Client: The target is a DUF3768 domain-containing protein from Alphaproteobacteria. Its site spans a stretch of strand, nearby helices and adjoining loops.

Target sequence: MTSREDVLVIRRLNDELRQKCRDGRVLITQGVLSLPQDLIRKVLTAIEAFDTFTPDNDPYGEHDFGSVKVDGTLVFWKIDYYDRTMEAGSPDPSDPDVTTRVLTIMLAEEY

Starting 75-residue minibinder: SIIYENDAAVEAALGPNTLFVLKMLVGDEPIRVEELERDGITYYDIYQGDERVVLFQASPKGEKSPADVEFPADQ

The two are predicted to dock like this:
Amino acid sequence: MTSREDVLVIRRLNDELRQKCRDGRVLITQGVLSLPQDLIRKVLTAIEAFDTFTPDNDPYGEHDFGSVKVDGTLVFWKIDYYDRTMEAGSPDPSDPDVTTRVLTIMLAEEY
Amino acid sequence: SIIYENDAAVEAALGPNTLFVLKMLVGDEPIRVEELERDGITYYDIYQGDERVVLFQASPKGEKSPADVEFPADQ
Repeated sequence: MTSREDVLVIRRLNDELRQKCRDGRVLITQGVLSLPQDLIRKVLTAIEAFDTFTPDNDPYGEHDFGSVKVDGTLVFWKIDYYDRTMEAGSPDPSDPDVTTRVLTIMLAEEY
Repeated sequence: SIIYENDAAVEAALGPNTLFVLKMLVGDEPIRVEELERDGITYYDIYQGDERVVLFQASPKGEKSPADVEFPADQ
């Protein structure tokens, strides 16, 4: 069970990973890497700037999933929480000492 | 593990789009990359100077995508 205080910590950690690429891991699929570089730049910039969270698309307020559409290309991003060995889910996603955060950026068709 | 000592080595081994993305994510300072493998998936630790920026590129080798890999254990 995640408290309100824990949700706010999780949100901050997720936002910092997405916006600053710090304190986590970033996976970018081969589909995204195969796009023209100008489109890759626009996609990454749009993900960094993403702020259209709503109760419908972000019901728990964690800021852990979203999509961007750039020049007709739909790209998904999501953040998952693992333990430090990457063998199981995090025992406490609000505690970075026991969590490995992974941001995955993928084409919608790869989801 | 395999180590790519500088930007030129990264571009030669991993391609220009990978180097481009890494620069977008971590900035223009020189990078050093350590290649790691776990469960058939290749990962890359990215360094700038002494600091590990902890950046990975999944290699979808046809068996699983990053969305299907065991990374989403909170689900």

How do they meet?

Consultant: Binder helix 2 lies against target L33, Q37, I40, R41 and L44, while binder strand 4 sits by target R25 and binder F71 touches target M86. All structures and binding effects here are computed predictions, not laboratory measurements.

Client: Is binding lost with E70Y?

Consultant: No, it's predicted to be preserved. Binder E70, in helix 3, has no stable partner, whereas tyrosine reaches target M86. That contact brings no clear benefit, so the start remains the running best.

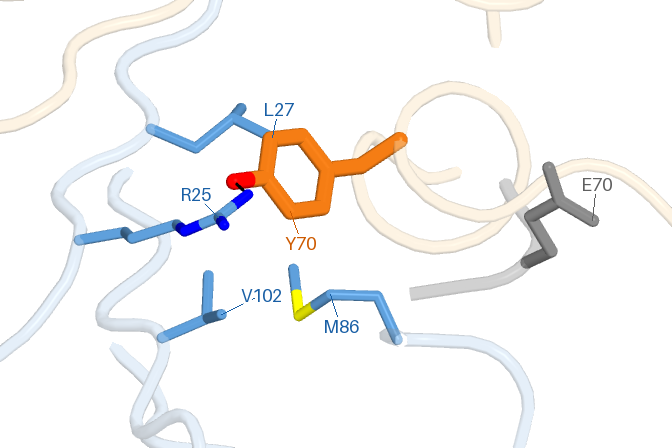
E70Y near target R25, L27, M86 and V102, with the old binder overlaid on the new pose, the old side chain gray, the new orange and target residues blue. Throughout, dashed lines are the polar contacts of just the one model drawn; the discussion ignores those that don't recur across predictions.

Client: Where does N17E stand relative to the running best?

Consultant: Behind it in predicted binding. Binder N17, in helix 2, hydrogen-bonds to target Q37 and the backbone of L33 and L35. Glutamate only grazes Q37, the pose shifts, and binder V21 loses target I40 and L44. A negative charge probably sits badly beside backbone carbonyls.

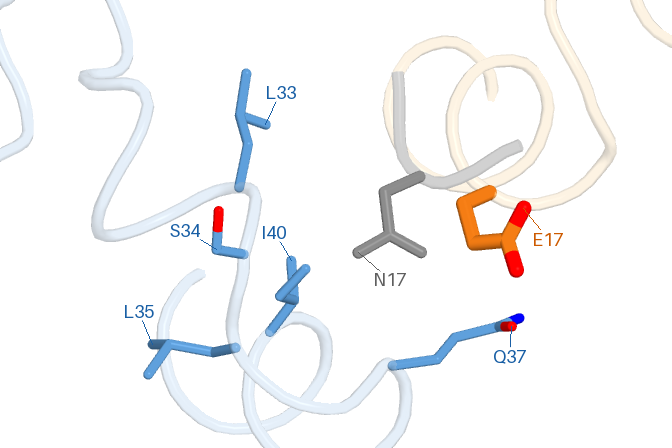
N17E beside target L33, S34, L35, Q37 and I40.

Client: Does N17H+V54Y weaken the interaction?

Consultant: Yes, the modelled interaction weakens greatly. Beforehand, binder N17 makes its hydrogen bonds and V54, in strand 4, rests against target R25. The variant cannot be placed reliably, so there are no new contacts to interpret. Either ring might crowd the interface, but neither can be blamed individually.

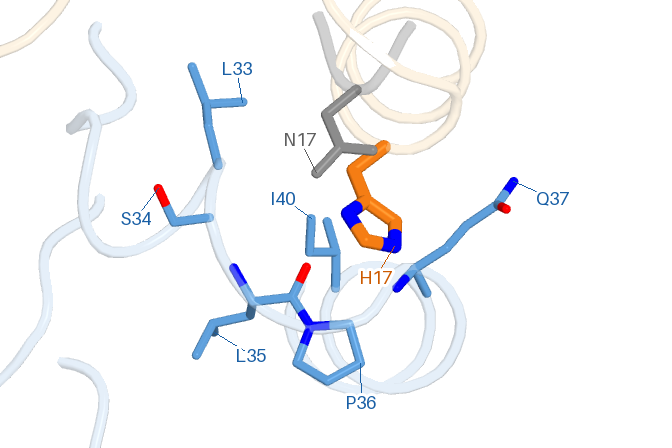
N17H with target L33, S34, L35, P36, Q37 and I40.

Client: How would you categorise the effect of L55I on affinity?

Consultant: As affinity-enhancing, by prediction. Binder L55, in strand 4, only brushes target V26. Isoleucine lies against target R25 and forms backbone hydrogen bonds with G24 and V26, while binder S59 gains one with target I28. Beta-branched residues favor extended backbones, which may help the strands pair. L55I joins the running best.

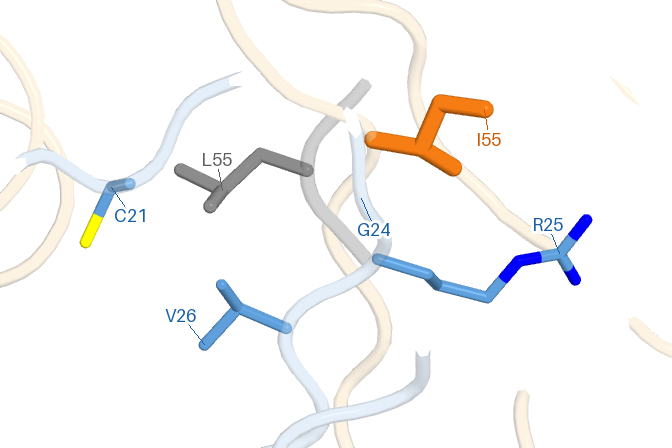
L55I alongside target C21, G24, R25 and V26.

Client: With Q57F+F71L, does the binder become less sticky?

Consultant: Yes, it's expected to be less sticky. Binder Q57 pairs its backbone with target V26 and I28. Phenylalanine keeps only the I28 pairing, though it and binder P66 now touch target L27. In the binder's loop, F71 contacts target Y82 and M86, but leucine hardly reaches M86. Binder I55 also loses its bond to target G24. Poorer pairing, the missing ring or both could be responsible.

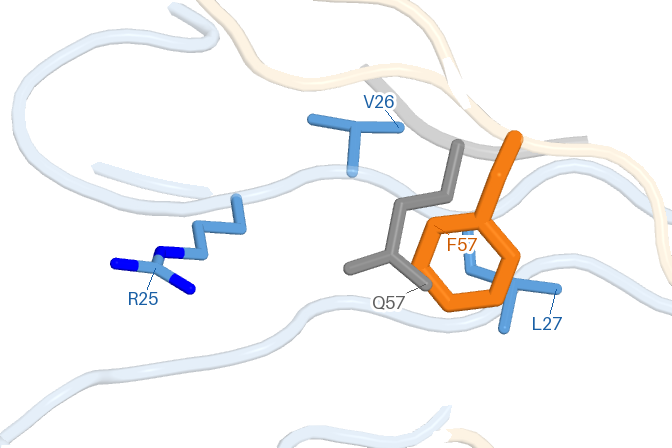
Q57F next to target R25, V26 and L27.

Client: Is binding lost with F20E?

Consultant: Yes, predicted binding declines sharply. Binder F20, in helix 2, covers target Q37, I40 and R41. Glutamate keeps Q37 and forms a salt bridge with R41, but the pose moves, and binder I55 and S59 lose backbone bonds to target G24 and I28. The salt bridge apparently cannot offset placing a charge by a partly hydrophobic surface.

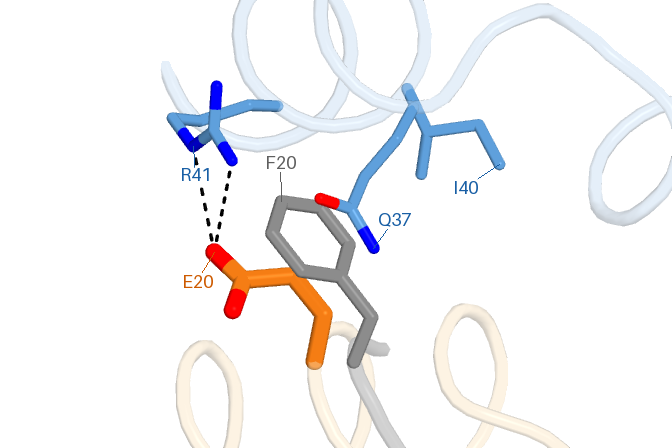
F20E facing target Q37, I40 and R41.

Client: Where does S59I+E70Y stand against the running best?

Consultant: Ahead in predicted binding, so both mutations carry forward. In binder strand 4, isoleucine retains serine's contacts with target L27 and T29 and its backbone bonds to I28 and Q30, and adds packing against I28. Binder Y70, unlike the unengaged glutamate, touches target M86 and R25 and hydrogen-bonds to the latter. Binder R38 also bonds to the target T85 backbone. Since E70Y alone is neutral on the starting design, S59I or the combination probably matters.

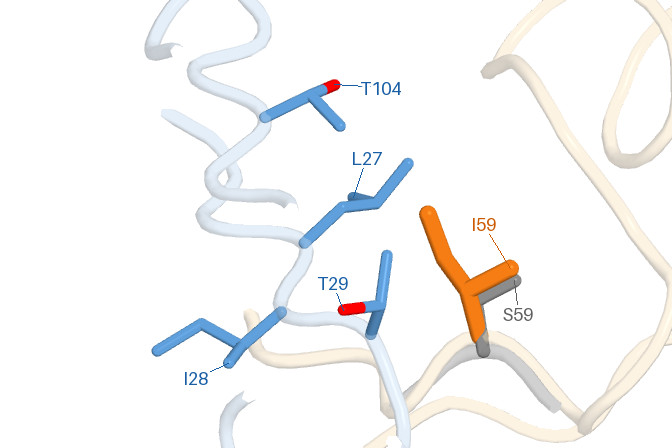
S59I among target L27, I28, T29 and T104.

Client: Does L25A weaken the interaction?

Consultant: Yes, the computed interaction is far weaker. Binder L25, in helix 2, nestles against target C21 and V26, whereas alanine holds no lasting contact. The binder shifts, its V21 leaves target I40, and its V26 and V53 lose target R22. Leucine's hydrophobic bulk seems to anchor this region.

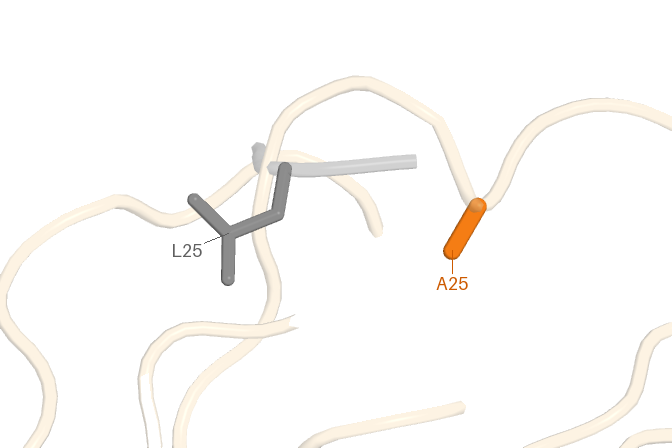
L25A with the old binder overlaid on the new pose and no target residue near enough to draw.

Client: Is A58I affinity-enhancing, affinity-reducing or neutral?

Consultant: Affinity-enhancing in the prediction. Binder A58, in strand 4, only skims target I28, Q30 and L33. Isoleucine settles against L33, while binder V21 gains target I28 and binder F56 gains target V26. The larger side chain plausibly fills spare room between strand and helix. A58I is kept.

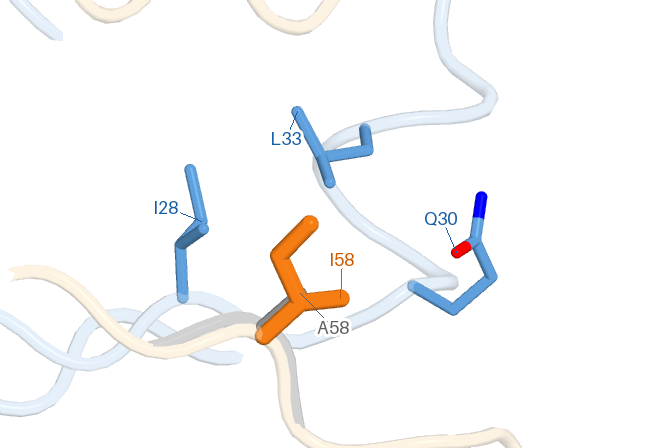
A58I near target I28, Q30 and L33.

Client: Does V53A make the binder less sticky?

Consultant: No, it's modelled as about equally sticky. Binder V53, in strand 4, touches target R22 and pairs with the D23 backbone. Alanine merely grazes target C21 and R22, suggesting this end of the strand contributes little. The running best keeps valine.

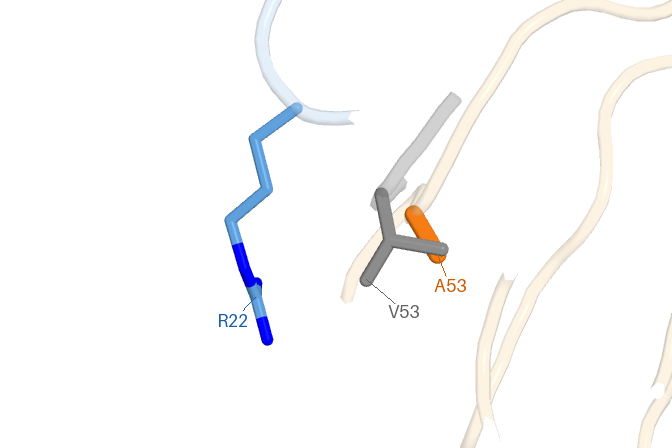
V53A beside target R22.

Client: Is binding lost with Y43Q?

Consultant: No, it's expected to hold. Binder Y43, in strand 3, scarcely meets target R25, while glutamine hydrogen-bonds to it. Such a bond may simply replace one with water. The mutation is not retained.

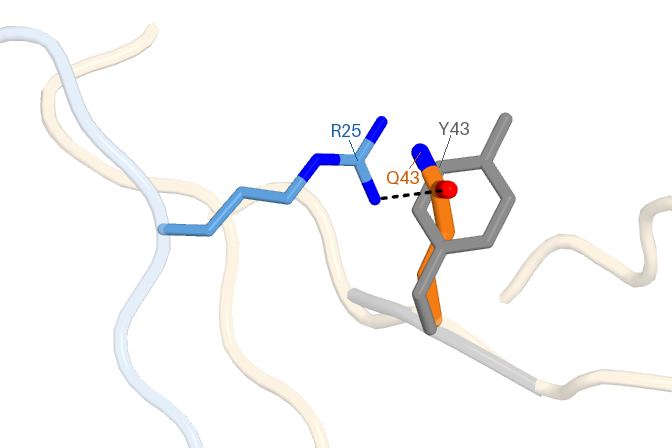
Y43Q beside target R25.

Client: How does N17V compare with the running best?

Consultant: Level in predicted binding, so N17 stays. Valine gives up the hydrogen bonds to target L33, L35 and Q37 for glancing contact with L33, Q37 and I40. Binder K61 gains target Q30, while binder V21 and F56 lose target I28 and V26, respectively. Those hydrogen bonds look dispensable here, suggesting that N17E suffers from its charge, although the backgrounds differ.

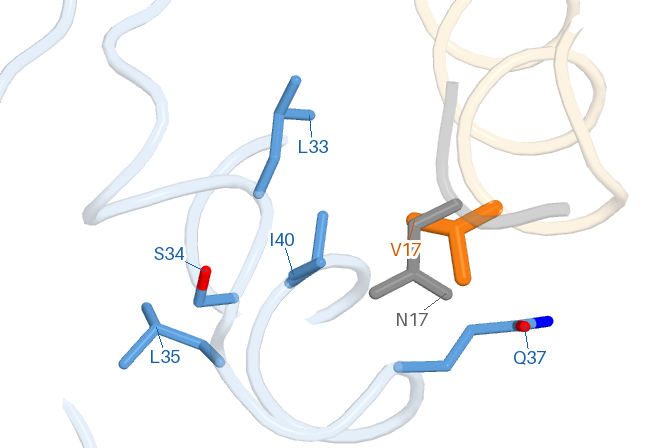
N17V with target L33, S34, L35, Q37 and I40.

Client: Does Y70I weaken the interaction?

Consultant: No, the predicted interaction is essentially unaffected. In the running best, binder Y70 now only brushes target M86. Isoleucine contacts target Y82 and M86, and binder K61 reaches target Q30. The position appears permissive, and tyrosine stays.

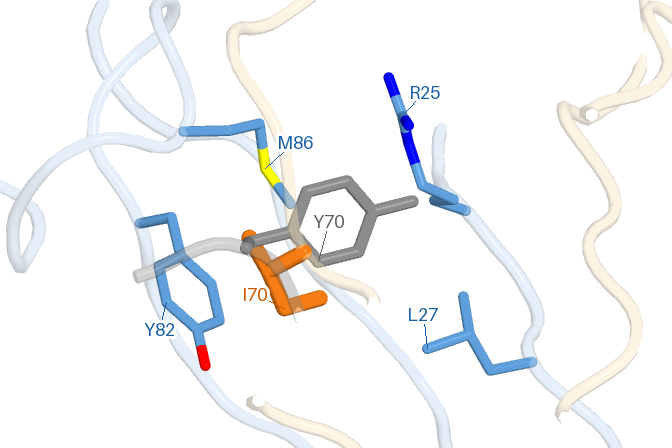
Y70I near target R25, L27, Y82 and M86.

Client: Which affinity category fits M24W?

Consultant: Affinity-neutral, as modelled. Binder M24, in helix 2, leans on target R41 and L44. Tryptophan covers L44 and T45 instead, binder I58 gains target Q30, and binder V21 loses target L44. The extra bulk seems only to trade contacts, and methionine remains.

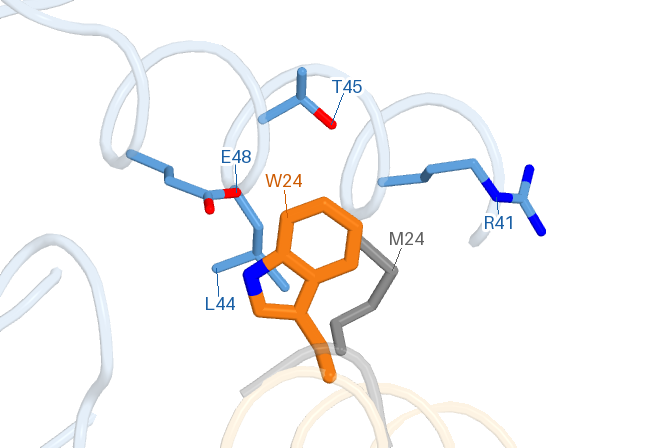
M24W facing target R41, L44, T45 and E48.

Client: With A67L, is the binder less sticky?

Consultant: No, predicted stickiness is much the same. Binder A67, in helix 3, hydrogen-bonds through its backbone to target Y82. Leucine replaces that with packing against target L27, Y82, M86 and V102. Gain and loss may cancel, and alanine is kept.

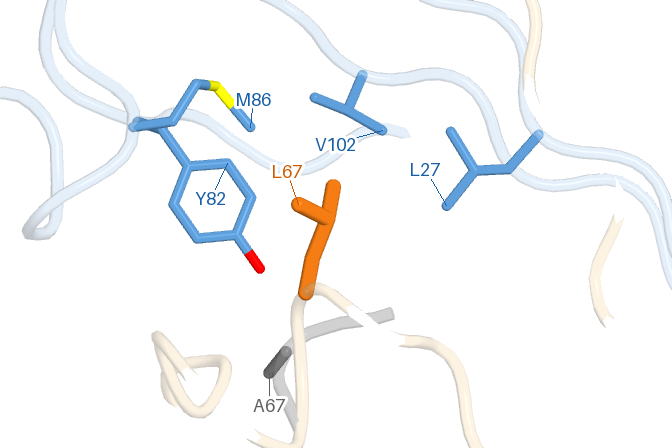
A67L among target L27, Y82, M86 and V102, with the old binder overlaid on the new pose.

Client: Is binding lost with F20Q?

Consultant: No, it's preserved in the prediction, and F20 stays. Where the binder's ring spans target Q37, I40 and R41, glutamine concentrates on Q37, touching it and hydrogen-bonding to its side chain and backbone. A ring thus seems optional, which points to charge as the problem with F20E, albeit in an earlier background.

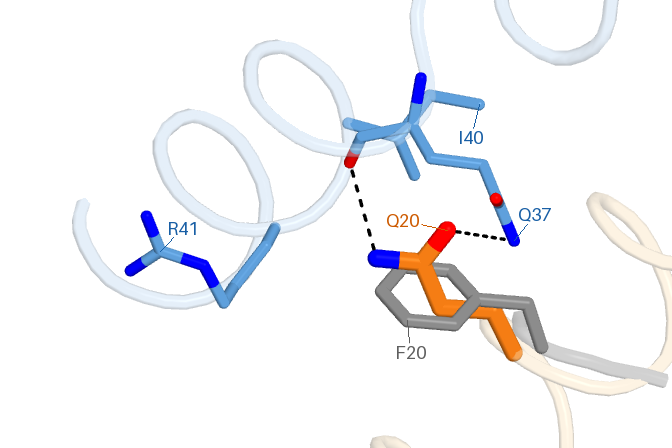
F20Q facing target Q37, I40 and R41.

Client: Where does Y43W stand relative to the running best?

Consultant: Level in computed binding, and it isn't adopted. Like tyrosine, tryptophan makes only faint contact with target R25. Binder V26 and V53 lose their contacts with target R22 at no evident cost. Together with Y43Q, this suggests that binder position 43 is peripheral.

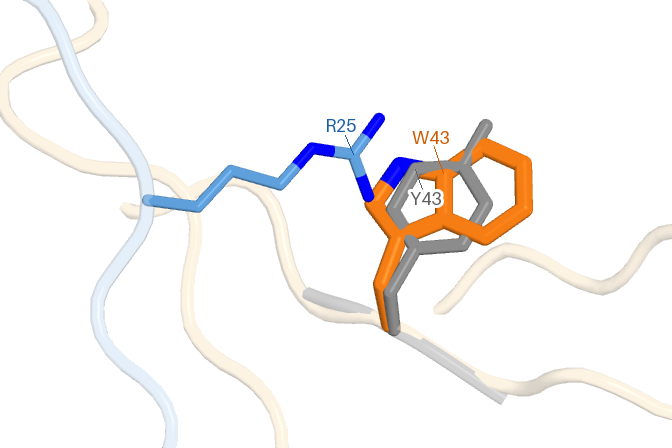
Y43W next to target R25.

Client: Which design is best overall?

Consultant: The variant carrying L55I+A58I+S59I+E70Y, which is predicted to bind far better than the start, with a confidently modelled interface.

Its sequence: SIIYENDAAVEAALGPNTLFVLKMLVGDEPIRVEELERDGITYYDIYQGDERVVIFQIIPKGEKSPADVYFPADQ

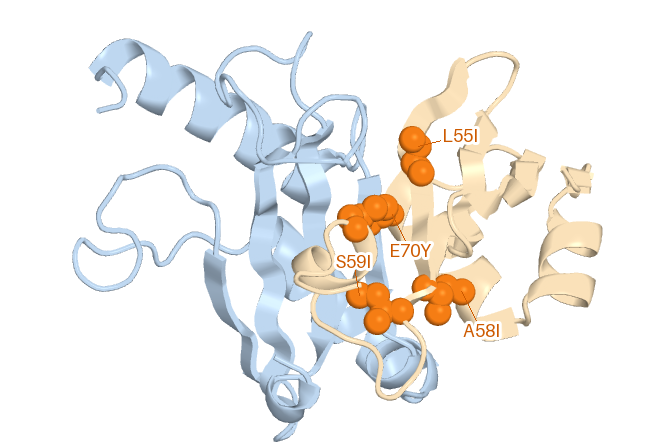
The final complex, with the target pale blue, the binder pale orange and side chains that differ from the start as orange spheres.

Client: What does this target want from a binder?

Consultant: The predictions favor a strand whose backbone pairs with target G24, V26, I28 and Q30 through binder positions 55, 57 and 59. Isoleucine suits 55, suits 58 against target L33, and probably suits 59. On binder helix 2, they favor leucine at 25 against target C21 and V26, with hydrophobic 21 and 24 covering target L44. Binder 17 accepts asparagine or valine, and 20 accepts phenylalanine or glutamine. Binder Q57 and the aromatic F71, against target Y82 and M86, are best kept, though they are only changed together.

They disfavor glutamate at binder 17 or 20, shrinking 25 to alanine, and the pairs N17H+V54Y and Q57F+F71L. Extra contacts at binder 43, 67 or 70 bring no clear predicted gain on their own.